# Reading a nanobody interface, mutant by mutant

Target, 2-amino-4-hydroxy-6-hydroxymethyldihydropteridine pyrophosphokinase from Alphaproteobacteria: MYKLIYLGIGSNLNGKDNETPLQNCKKAIIELKKNINVSKISSWYKSEPVPVSNQPWFINCVVEINTNKSPLDLLDLVLSIEENFGRMRKKRNEARIIDIDIIDYKKKVIYERNKLITPHPRMHERSFVLLPFKELYPKWVHPIEKKGLQELIDNLTDKQKILKIGKK

Starting binder, a 117-residue nanobody (VHH): EVQLVESGGGLVQPGRSLTLSCAASGFTFRYYVMGWYRQAPGKQRELVAAIYYTLTNYADSVKGRFTISRDNAKNSIYLQMNSLRPEDTALYYCAASTNPYFEDAYWGQGTQVTVSS

Structure prediction before any mutation:
Amino acid sequence: MYKLIYLGIGSNLNGKDNETPLQNCKKAIIELKKNINVSKISSWYKSEPVPVSNQPWFINCVVEINTNKSPLDLLDLVLSIEENFGRMRKKRNEARIIDIDIIDYKKKVIYERNKLITPHPRMHERSFVLLPFKELYPKWVHPIEKKGLQELIDNLTDKQKILKIGKK
Amino acid sequence: EVQLVESGGGLVQPGRSLTLSCAASGFTFRYYVMGWYRQAPGKQRELVAAIYYTLTNYADSVKGRFTISRDNAKNSIYLQMNSLRPEDTALYYCAASTNPYFEDAYWGQGTQVTVSS
């Protein structure tokens, strides 16, 4: 039960050769599959940037993975995939080619200085995480908040626009 | 508006203790990694201690002497500094971030700790 891991995947810029944000996300999943088992993929969502800005809208999904990689080894894999897309990290909400976050690692609260926090510390305010995550694990309960995904969704206070645009 | 207000700094003799406090407002406190950084003259700012939920991390130079704690009801963190040394002399900053790197962190104005005879 608690052996499963959830990653958030998002893009809001065209990649190399004008690949669309959706194509970037699909390529990221292909790269993940070369290294780890990806057992479920949520629907795709299109969402307004958080916080609201003049950045392009994001394409997002959540994936369920199964791996024996440690949290830090998984982080290293995720970062290497982002780097191959030409990721540029300047500020947290700036436009990016691809962003892959570890959302939940086996329901563990993890803090590794300068490396990793799980569950993702901003997931509770992000409809583009909560909605697709609920598709994959509707009974998930946040280990700090002790709240389910629907309650976290109901507690969202911003008016971010978000549209489900399909699967695969 | 986010605010981080440090207090509790001062002049103290070596071997003595101080407690620093940081009161936070303007964000949902429990979701943030909170930390103490310090900067001595001519040196780069360095992490002293950080806390997320119940998990703590310390610089090697302060392990066993300093203790970070948090009180979510008061939106505050504290740094208990025991067995103070002259090399602990620095401006101590409270910091808050939603990432483990303190990227784009909120920073307080700092409180001075001076350890000298």
């Amino acid at each position: 039960m608690y052996k499963l891991i959830y990653l958030g995947i998002g893009s809001n810029l065209n990649g190399k050769d004008n690949e669309t944000p959706l194509q970037n996300c699909k390529k990221a999943i292909i790269e993940l599959k070369k290294n780890i088992n990806v057992s479920k993929i949520s629907s795709w969502y299109k969402s307004e940037p958080v916080p609201v800005s003049n950045q392009p809208w994001f394409i997002n999904c959540v994936v369920e993975i199964n791996t024996n990689k440690s949290p830090l080894d998984l982080l290293d894999l995720v970062l290497s995939i982002e780097e191959n897309f030409g990721r540029m990290r300047k500020k947290r909400n700036e436009a990016r080619i691809i962003d892959i976050d570890i959302i939940d690692y086996k329901k563990k609260v993890i803090y590794e200085r300068n490396k990793l926090i799980t569950p993702h510390p901003r997931m509770h305010e992000r409809s583009f995480v909560l909605l697709p995550f609920k598709e994959l694990y509707p009974k998930w309960v946040h280990p700090i908040e002790k709240k389910g995904l629907q309650e976290l969704i109901d507690n969202l206070t911003d008016k971010q626009k978000i549209l489900k645009i399909g699967k695969k | 508006e986010v605010q981080l207000v440090e207090s509790g700094g001062g002049l103290v003799q070596p071997g003595r203790s101080l407690t620093l406090s940081c009161a936070a407002s303007g964000f949902t406190f429990r979701y943030y990694v909170m930390g103490w950084y310090r900067q001595a003259p001519g040196k780069q700012r360095e992490l002293v201690a950080a806390i997320y939920y119940t998990l703590t991390n310390y610089a090697d130079s302060v392990k066993g002497r300093f203790t970070i704690s948090r009180d979510n009801a008061k939106n505050s963190i504290y740094l208990q500094m025991n067995s103070l040394r002259p090399e602990d002399t620095a401006l101590y900053y409270c910091a808050a971030s939603t990432n483990p790197y303190f990227e784009d962190a909120y920073w307080g104005q700092g409180t001075q700790v001076t350890v000298s005879s």

The target site includes two strands, carrying Y111 and I117, joined by a short loop of R113 and N114. Target V109, R122, H124, I144 and E145 also belong to it. The binder reaches this surface with all three of its variable loops, CDR1, CDR2 and CDR3. Numbering is sequential along each chain and follows no antibody scheme.

Every structure and outcome here is computed, and none comes from an experiment. Each mutant is made from and compared with the current lead, initially the starting binder.

## 1. D104→Q

Q: What does D104→Q, which removes a charge from CDR3, do?

A: The mutant scores about level with the current lead and is not kept. Binder D104 only grazes target K91, and glutamine finds no lasting partner, so this charge seems to matter little.

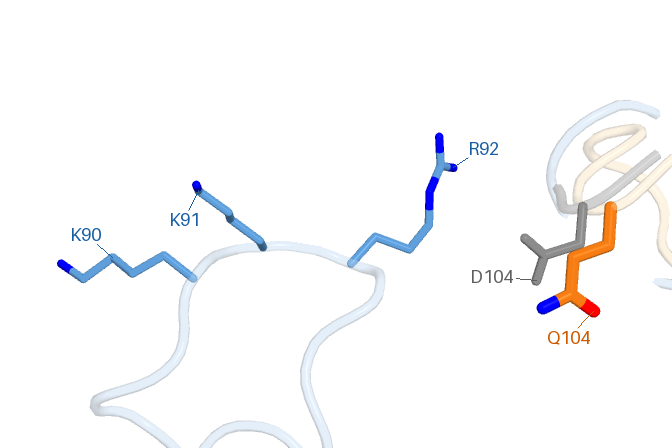
D104→Q near target K90, K91 and R92, with the old side chain gray, the new one orange and target residues blue. Throughout, dashed lines are the polar contacts of just the one model drawn; a bond that most other predictions lack is treated as absent in the text.

## 2. A59→D and D104→Y

Q: How does the binder fare with A59→D in CDR2 and D104→Y in CDR3?

A: Predicted binding is essentially unchanged, and the current lead stays. Aspartate 59 could in principle pair with target R113, but it only brushes that residue, as alanine does. Tyrosine 104 makes no stable contact.

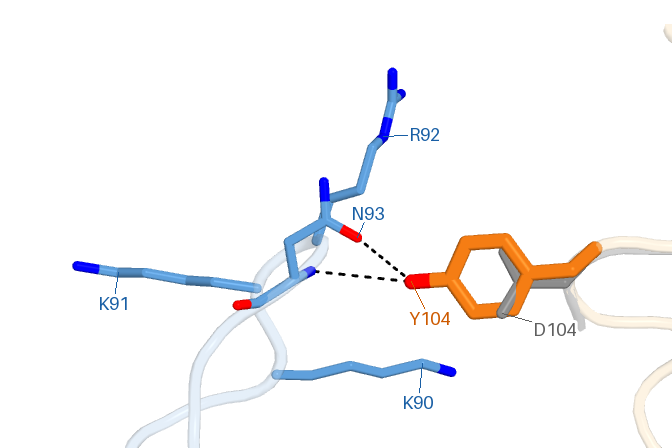
D104→Y beside target K90, K91, R92 and N93.

## 3. R30→A and P100→F

Q: What follows from combining R30→A in CDR1 with P100→F in CDR3?

A: This is a far poorer predicted binder, and it is dropped. In the current lead, R30 forms a salt bridge with target E145, while P100 rests against target N114 through I117 and shares a backbone hydrogen bond with N114. The mutant cannot be placed reliably on the target, and the two effects cannot be separated here.

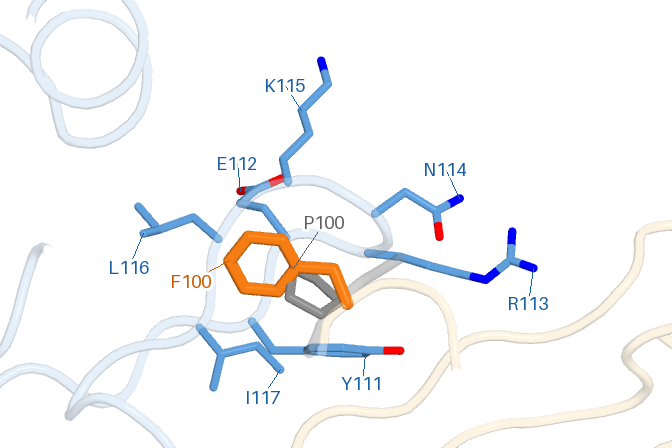
P100→F with target residues Y111 through I117.

## 4. L55→P

Q: How does CDR2 respond to L55→P?

A: The mutant scores below the current lead, so leucine stays. Binder L55 lies against target V109, I110 and Y111, whereas proline misses I110. Binder Y101 also loses its contacts with target K115, hydrogen bonding to the N114 backbone instead. The longer leucine probably covers the strand better.

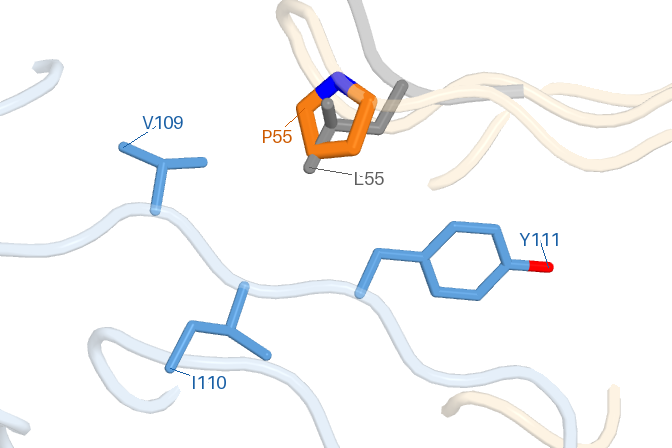
L55→P with target V109, I110 and Y111.

## 5. Y53→G

Q: What is the effect of Y53→G in CDR2?

A: It is computed to be strongly unfavorable and is discarded. Binder Y53 covers the hydrophobic target residues V109 and I144, and with glycine no dependable binding arrangement emerges. Losing the ring presumably uncovers this patch and may loosen the loop.

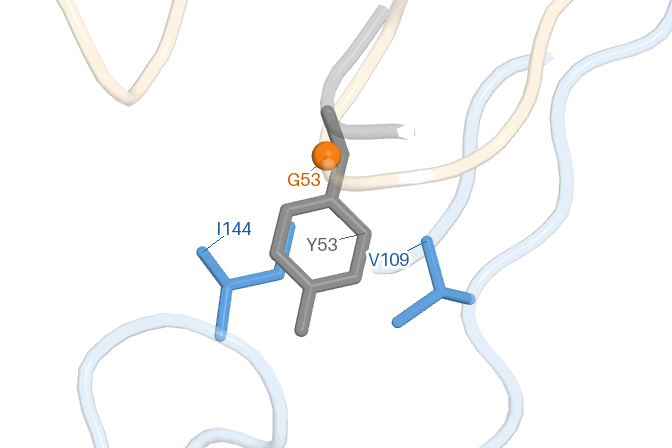
Y53→G with target V109 and I144.

## 6. P100→N

Q: What happens with P100→N alone in CDR3?

A: The mutant scores far below the current lead, so proline stays. Its modelled complex is too uncertain to read for contacts. Proline's compact ring probably both fits target N114 through I117 and holds the backbone ready for its hydrogen bond, roles a flexible, polar asparagine would struggle to fill.

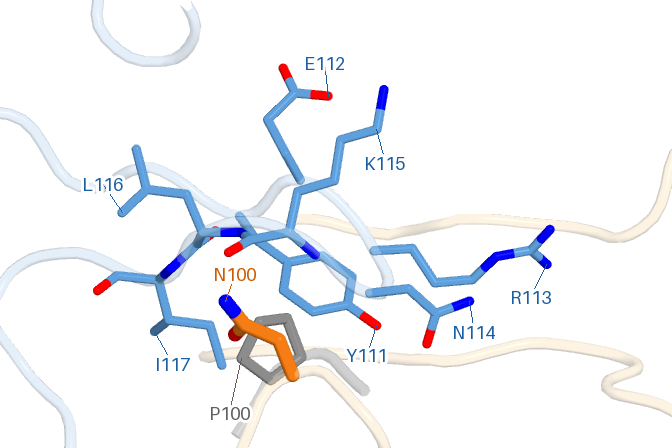
P100→N alongside target Y111 through I117.

## 7. Y52→R and Y58→T

Q: How do Y52→R and Y58→T, both in CDR2, affect the design?

A: Together they give a much poorer predicted binder, and neither is kept. Binder Y52 sits among target V109, Y111, I117 and I144, while binder Y58 only skims target R113. A charge in that hydrophobic patch is the likelier cause, but neither mutation is tested alone and the mutant has no trustworthy placement.

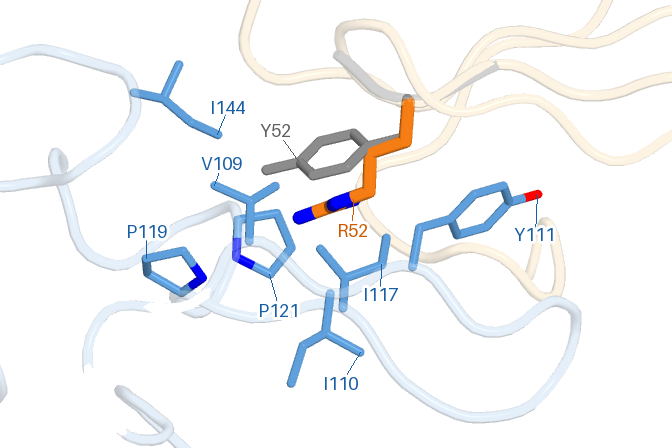
Y52→R, overlaid on the earlier design's pose, with target residues including V109, Y111, I117 and I144.

## 8. A50→K

Q: What comes of A50→K in CDR2?

A: The change is computed to be highly unfavorable, and alanine is retained. Binder A50 sits directly against target Y111. With lysine no convincing complex is found, which suggests that a long, charged side chain does not fit where the methyl group does.

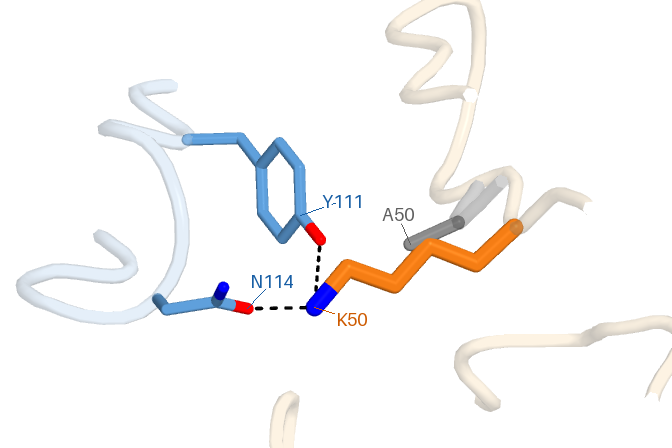
A50→K with target Y111 and N114.

## 9. R30→S

Q: Where does R30→S in CDR1 leave the design?

A: It scores above the current lead and replaces it. Arginine's salt bridge to target E145 becomes a hydrogen bond from serine. A short side chain may engage the glutamate with less loss of freedom, though the contacts alone do not explain the gain.

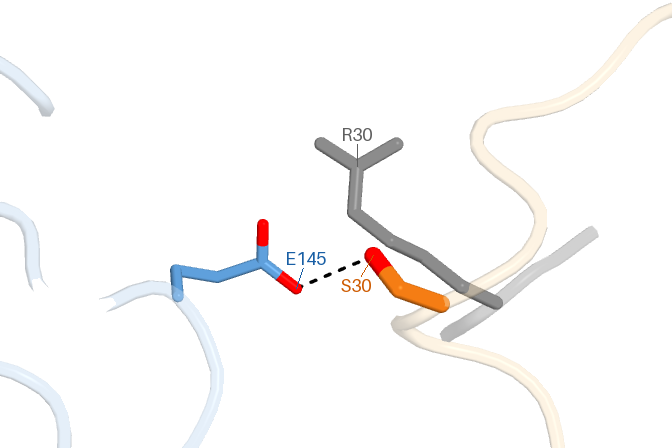
R30→S with target E145.

## 10. N57→D

Q: With S30 in place, what does N57→D in CDR2 do?

A: The mutant is a better predicted binder and becomes the current lead. Binder N57 lies against target R113 and hydrogen bonds to it. Aspartate keeps the packing and forms a salt bridge, so the gain likely comes from adding a complementary charge with almost no change in shape.

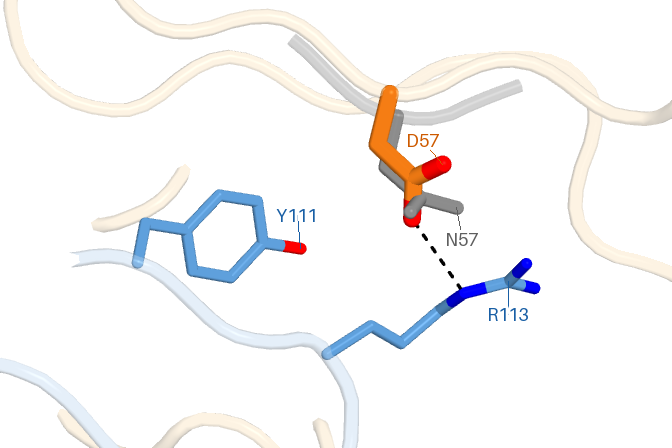
N57→D with target Y111 and R113.

## 11. Y31→T

Q: How does Y31→T in CDR1 compare with the current lead?

A: It is a poorer predicted binder, so tyrosine stays. Both side chains contact target H124 and E145, leaving no lost partner to explain the result. The broad ring may simply cover them more fully than threonine can.

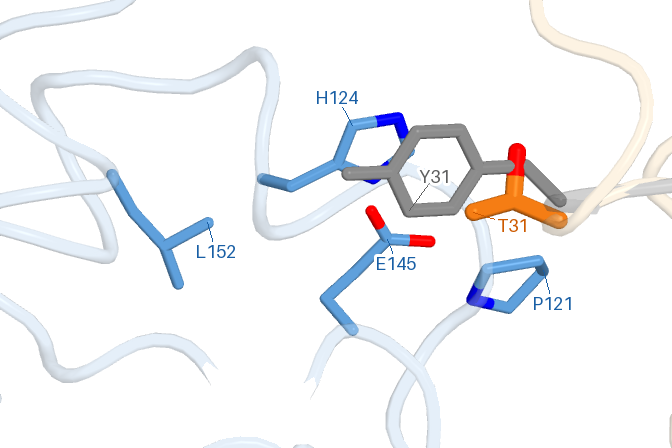
Y31→T with target P121, H124, E145 and L152.

## 12. T28→A

Q: What is the result of T28→A in CDR1?

A: It is computed to be neutral and is not carried forward. Neither threonine nor alanine holds a contact with the target, consistent with a position outside the interface.

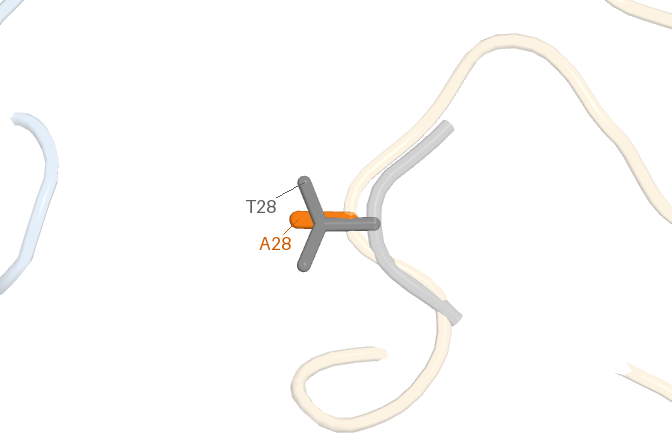
T28→A, with no target residue near enough to be drawn.

## 13. S30→K and P100→Y

Q: What happens when S30→K in CDR1 accompanies P100→Y in CDR3?

A: The pair scores far below the current lead and is dropped. It replaces both the serine bonded to target E145 and the proline against target N114 through I117, and no reliable complex results. Every mutant lacking P100 fares badly, which points to that position, although lysine may contribute.

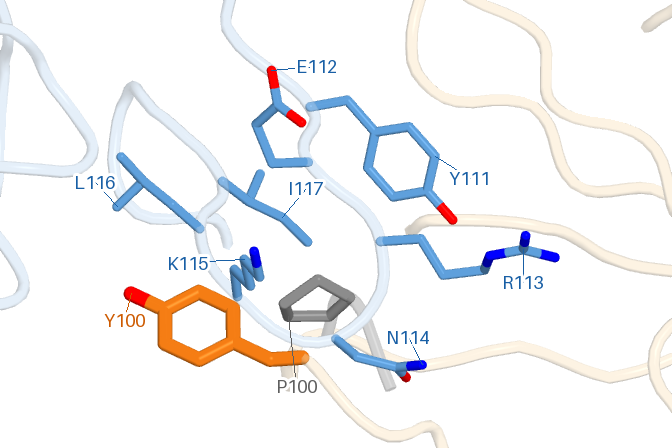
P100→Y next to target Y111 through I117.

## 14. Y101→S and F102→W

Q: What do the neighboring CDR3 mutations Y101→S and F102→W do?

A: They are computed to be favorable, and this mutant becomes the current lead. Serine only grazes target N114, where tyrosine packs, and tryptophan is as marginal at target Y111 as phenylalanine. Elsewhere, binder D57 gains contact with target Y111, and the backbone of binder Y58 hydrogen bonds to target R113. The benefit may therefore be indirect, and neither mutation can be credited alone.

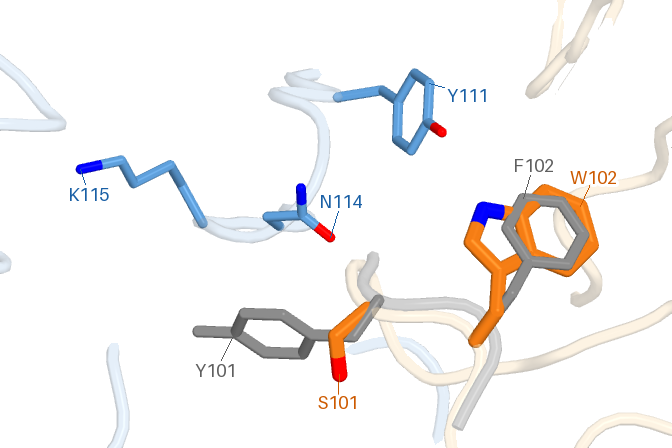
Y101→S and F102→W with target Y111, N114 and K115.

## 15. T98→W and W102→I

Q: How does CDR3 respond to T98→W with W102→I?

A: The mutant is a far poorer predicted binder and is discarded. Binder T98 meets target P121 and R122, but tryptophan keeps only R122. Isoleucine 102 merely brushes target N114, and the contacts just gained by binder D57 and Y58 disappear. Bulk at 98 may shift the binder, though either mutation could be responsible.

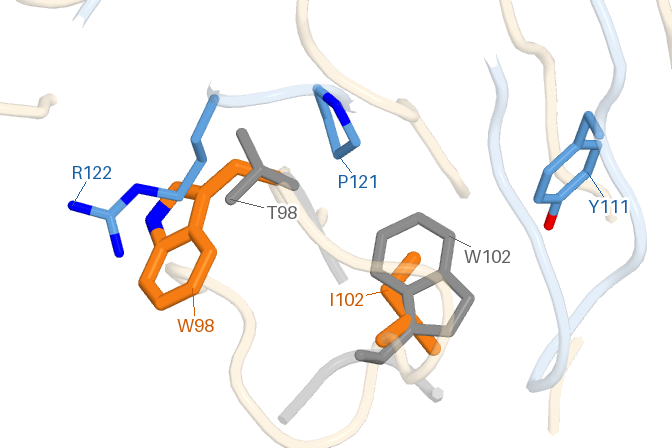
T98→W and W102→I with target Y111, P121 and R122.

## 16. T54→K and S97→T

Q: What is the effect of T54→K in CDR2 plus S97→T in CDR3?

A: The mutant scores on a par with the current lead, which stays. Neither position engages the target steadily, before or after. Binder W102 gains a hydrogen bond to target Y111 while binder Y58 loses its bond to target R113, possibly an even exchange.

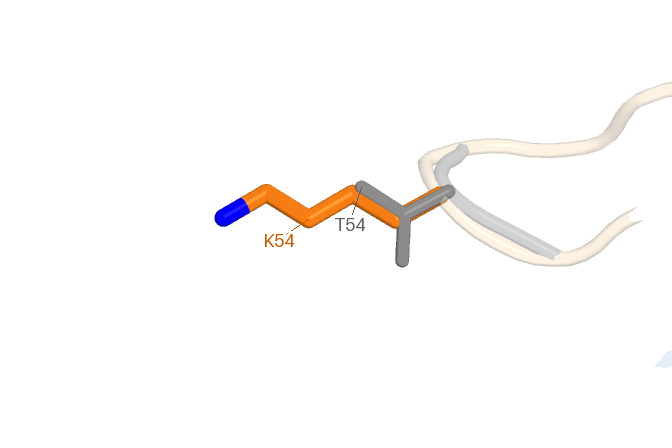
T54→K, with no target residue within drawing range.

## 17. Y53→G and S97→T

Q: How do Y53→G in CDR2 and S97→T in CDR3 fare together?

A: They score below the current lead and are not kept. Glycine loses target V109 and scarcely reaches I144, and binder L55 comes off target Y111. New contacts, including hydrogen bonds from binder Y52 to the target P119 backbone and from binder W102 to target Y111, do not compensate. The missing ring is the probable cause, since mutant 5 also suffers without it and mutant 16 tolerates S97→T.

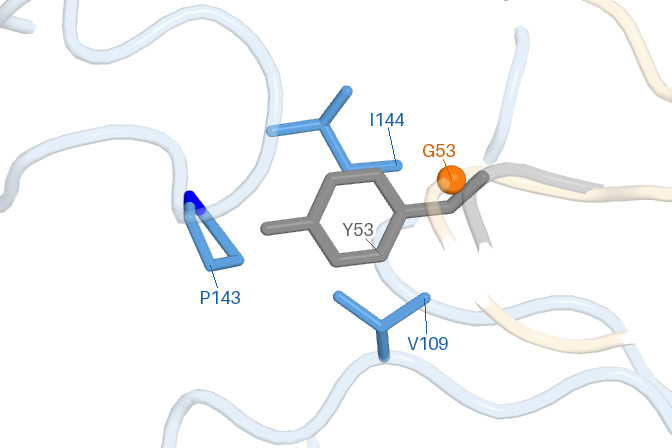
Y53→G with target V109, P143 and I144.

## What this target wants from a binder

The best design is mutant 14, which carries R30→S, N57→D, Y101→S and F102→W. It is a far better predicted binder than the starting nanobody, and its interface is modelled with confidence.

Final sequence: EVQLVESGGGLVQPGRSLTLSCAASGFTFSYYVMGWYRQAPGKQRELVAAIYYTLTDYADSVKGRFTISRDNAKNSIYLQMNSLRPEDTALYYCAASTNPSWEDAYWGQGTQVTVSS

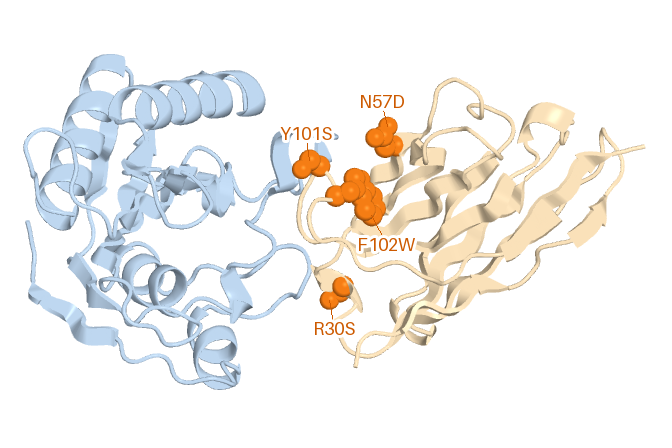
The whole final complex, with the target pale blue, the binder pale orange and side chains that differ from the start as orange spheres.

The predictions favor hydrophobic cover for target V109, Y111, I117 and I144, supplied by aromatic Y52 and Y53, aliphatic L55 and small A50, along with the untested V33. In CDR3 they favor proline at 100 against target N114 through I117, the pairing of S101 with W102, and probably a modest side chain such as T98 beside target P121 and R122. At the target's charged residues they prefer binder aspartate 57 facing R113, a short hydrogen bond donor at 30 facing E145, and tyrosine 31 across E145 and H124.

They argue against replacing binder P100, shrinking Y31 or Y53, putting proline at 55, or placing a long, charged side chain at 50 and probably at 52. The changes tried at binder positions 28, 54, 59, 97 and 104, which have little or no target contact, appear to offer no predicted gain.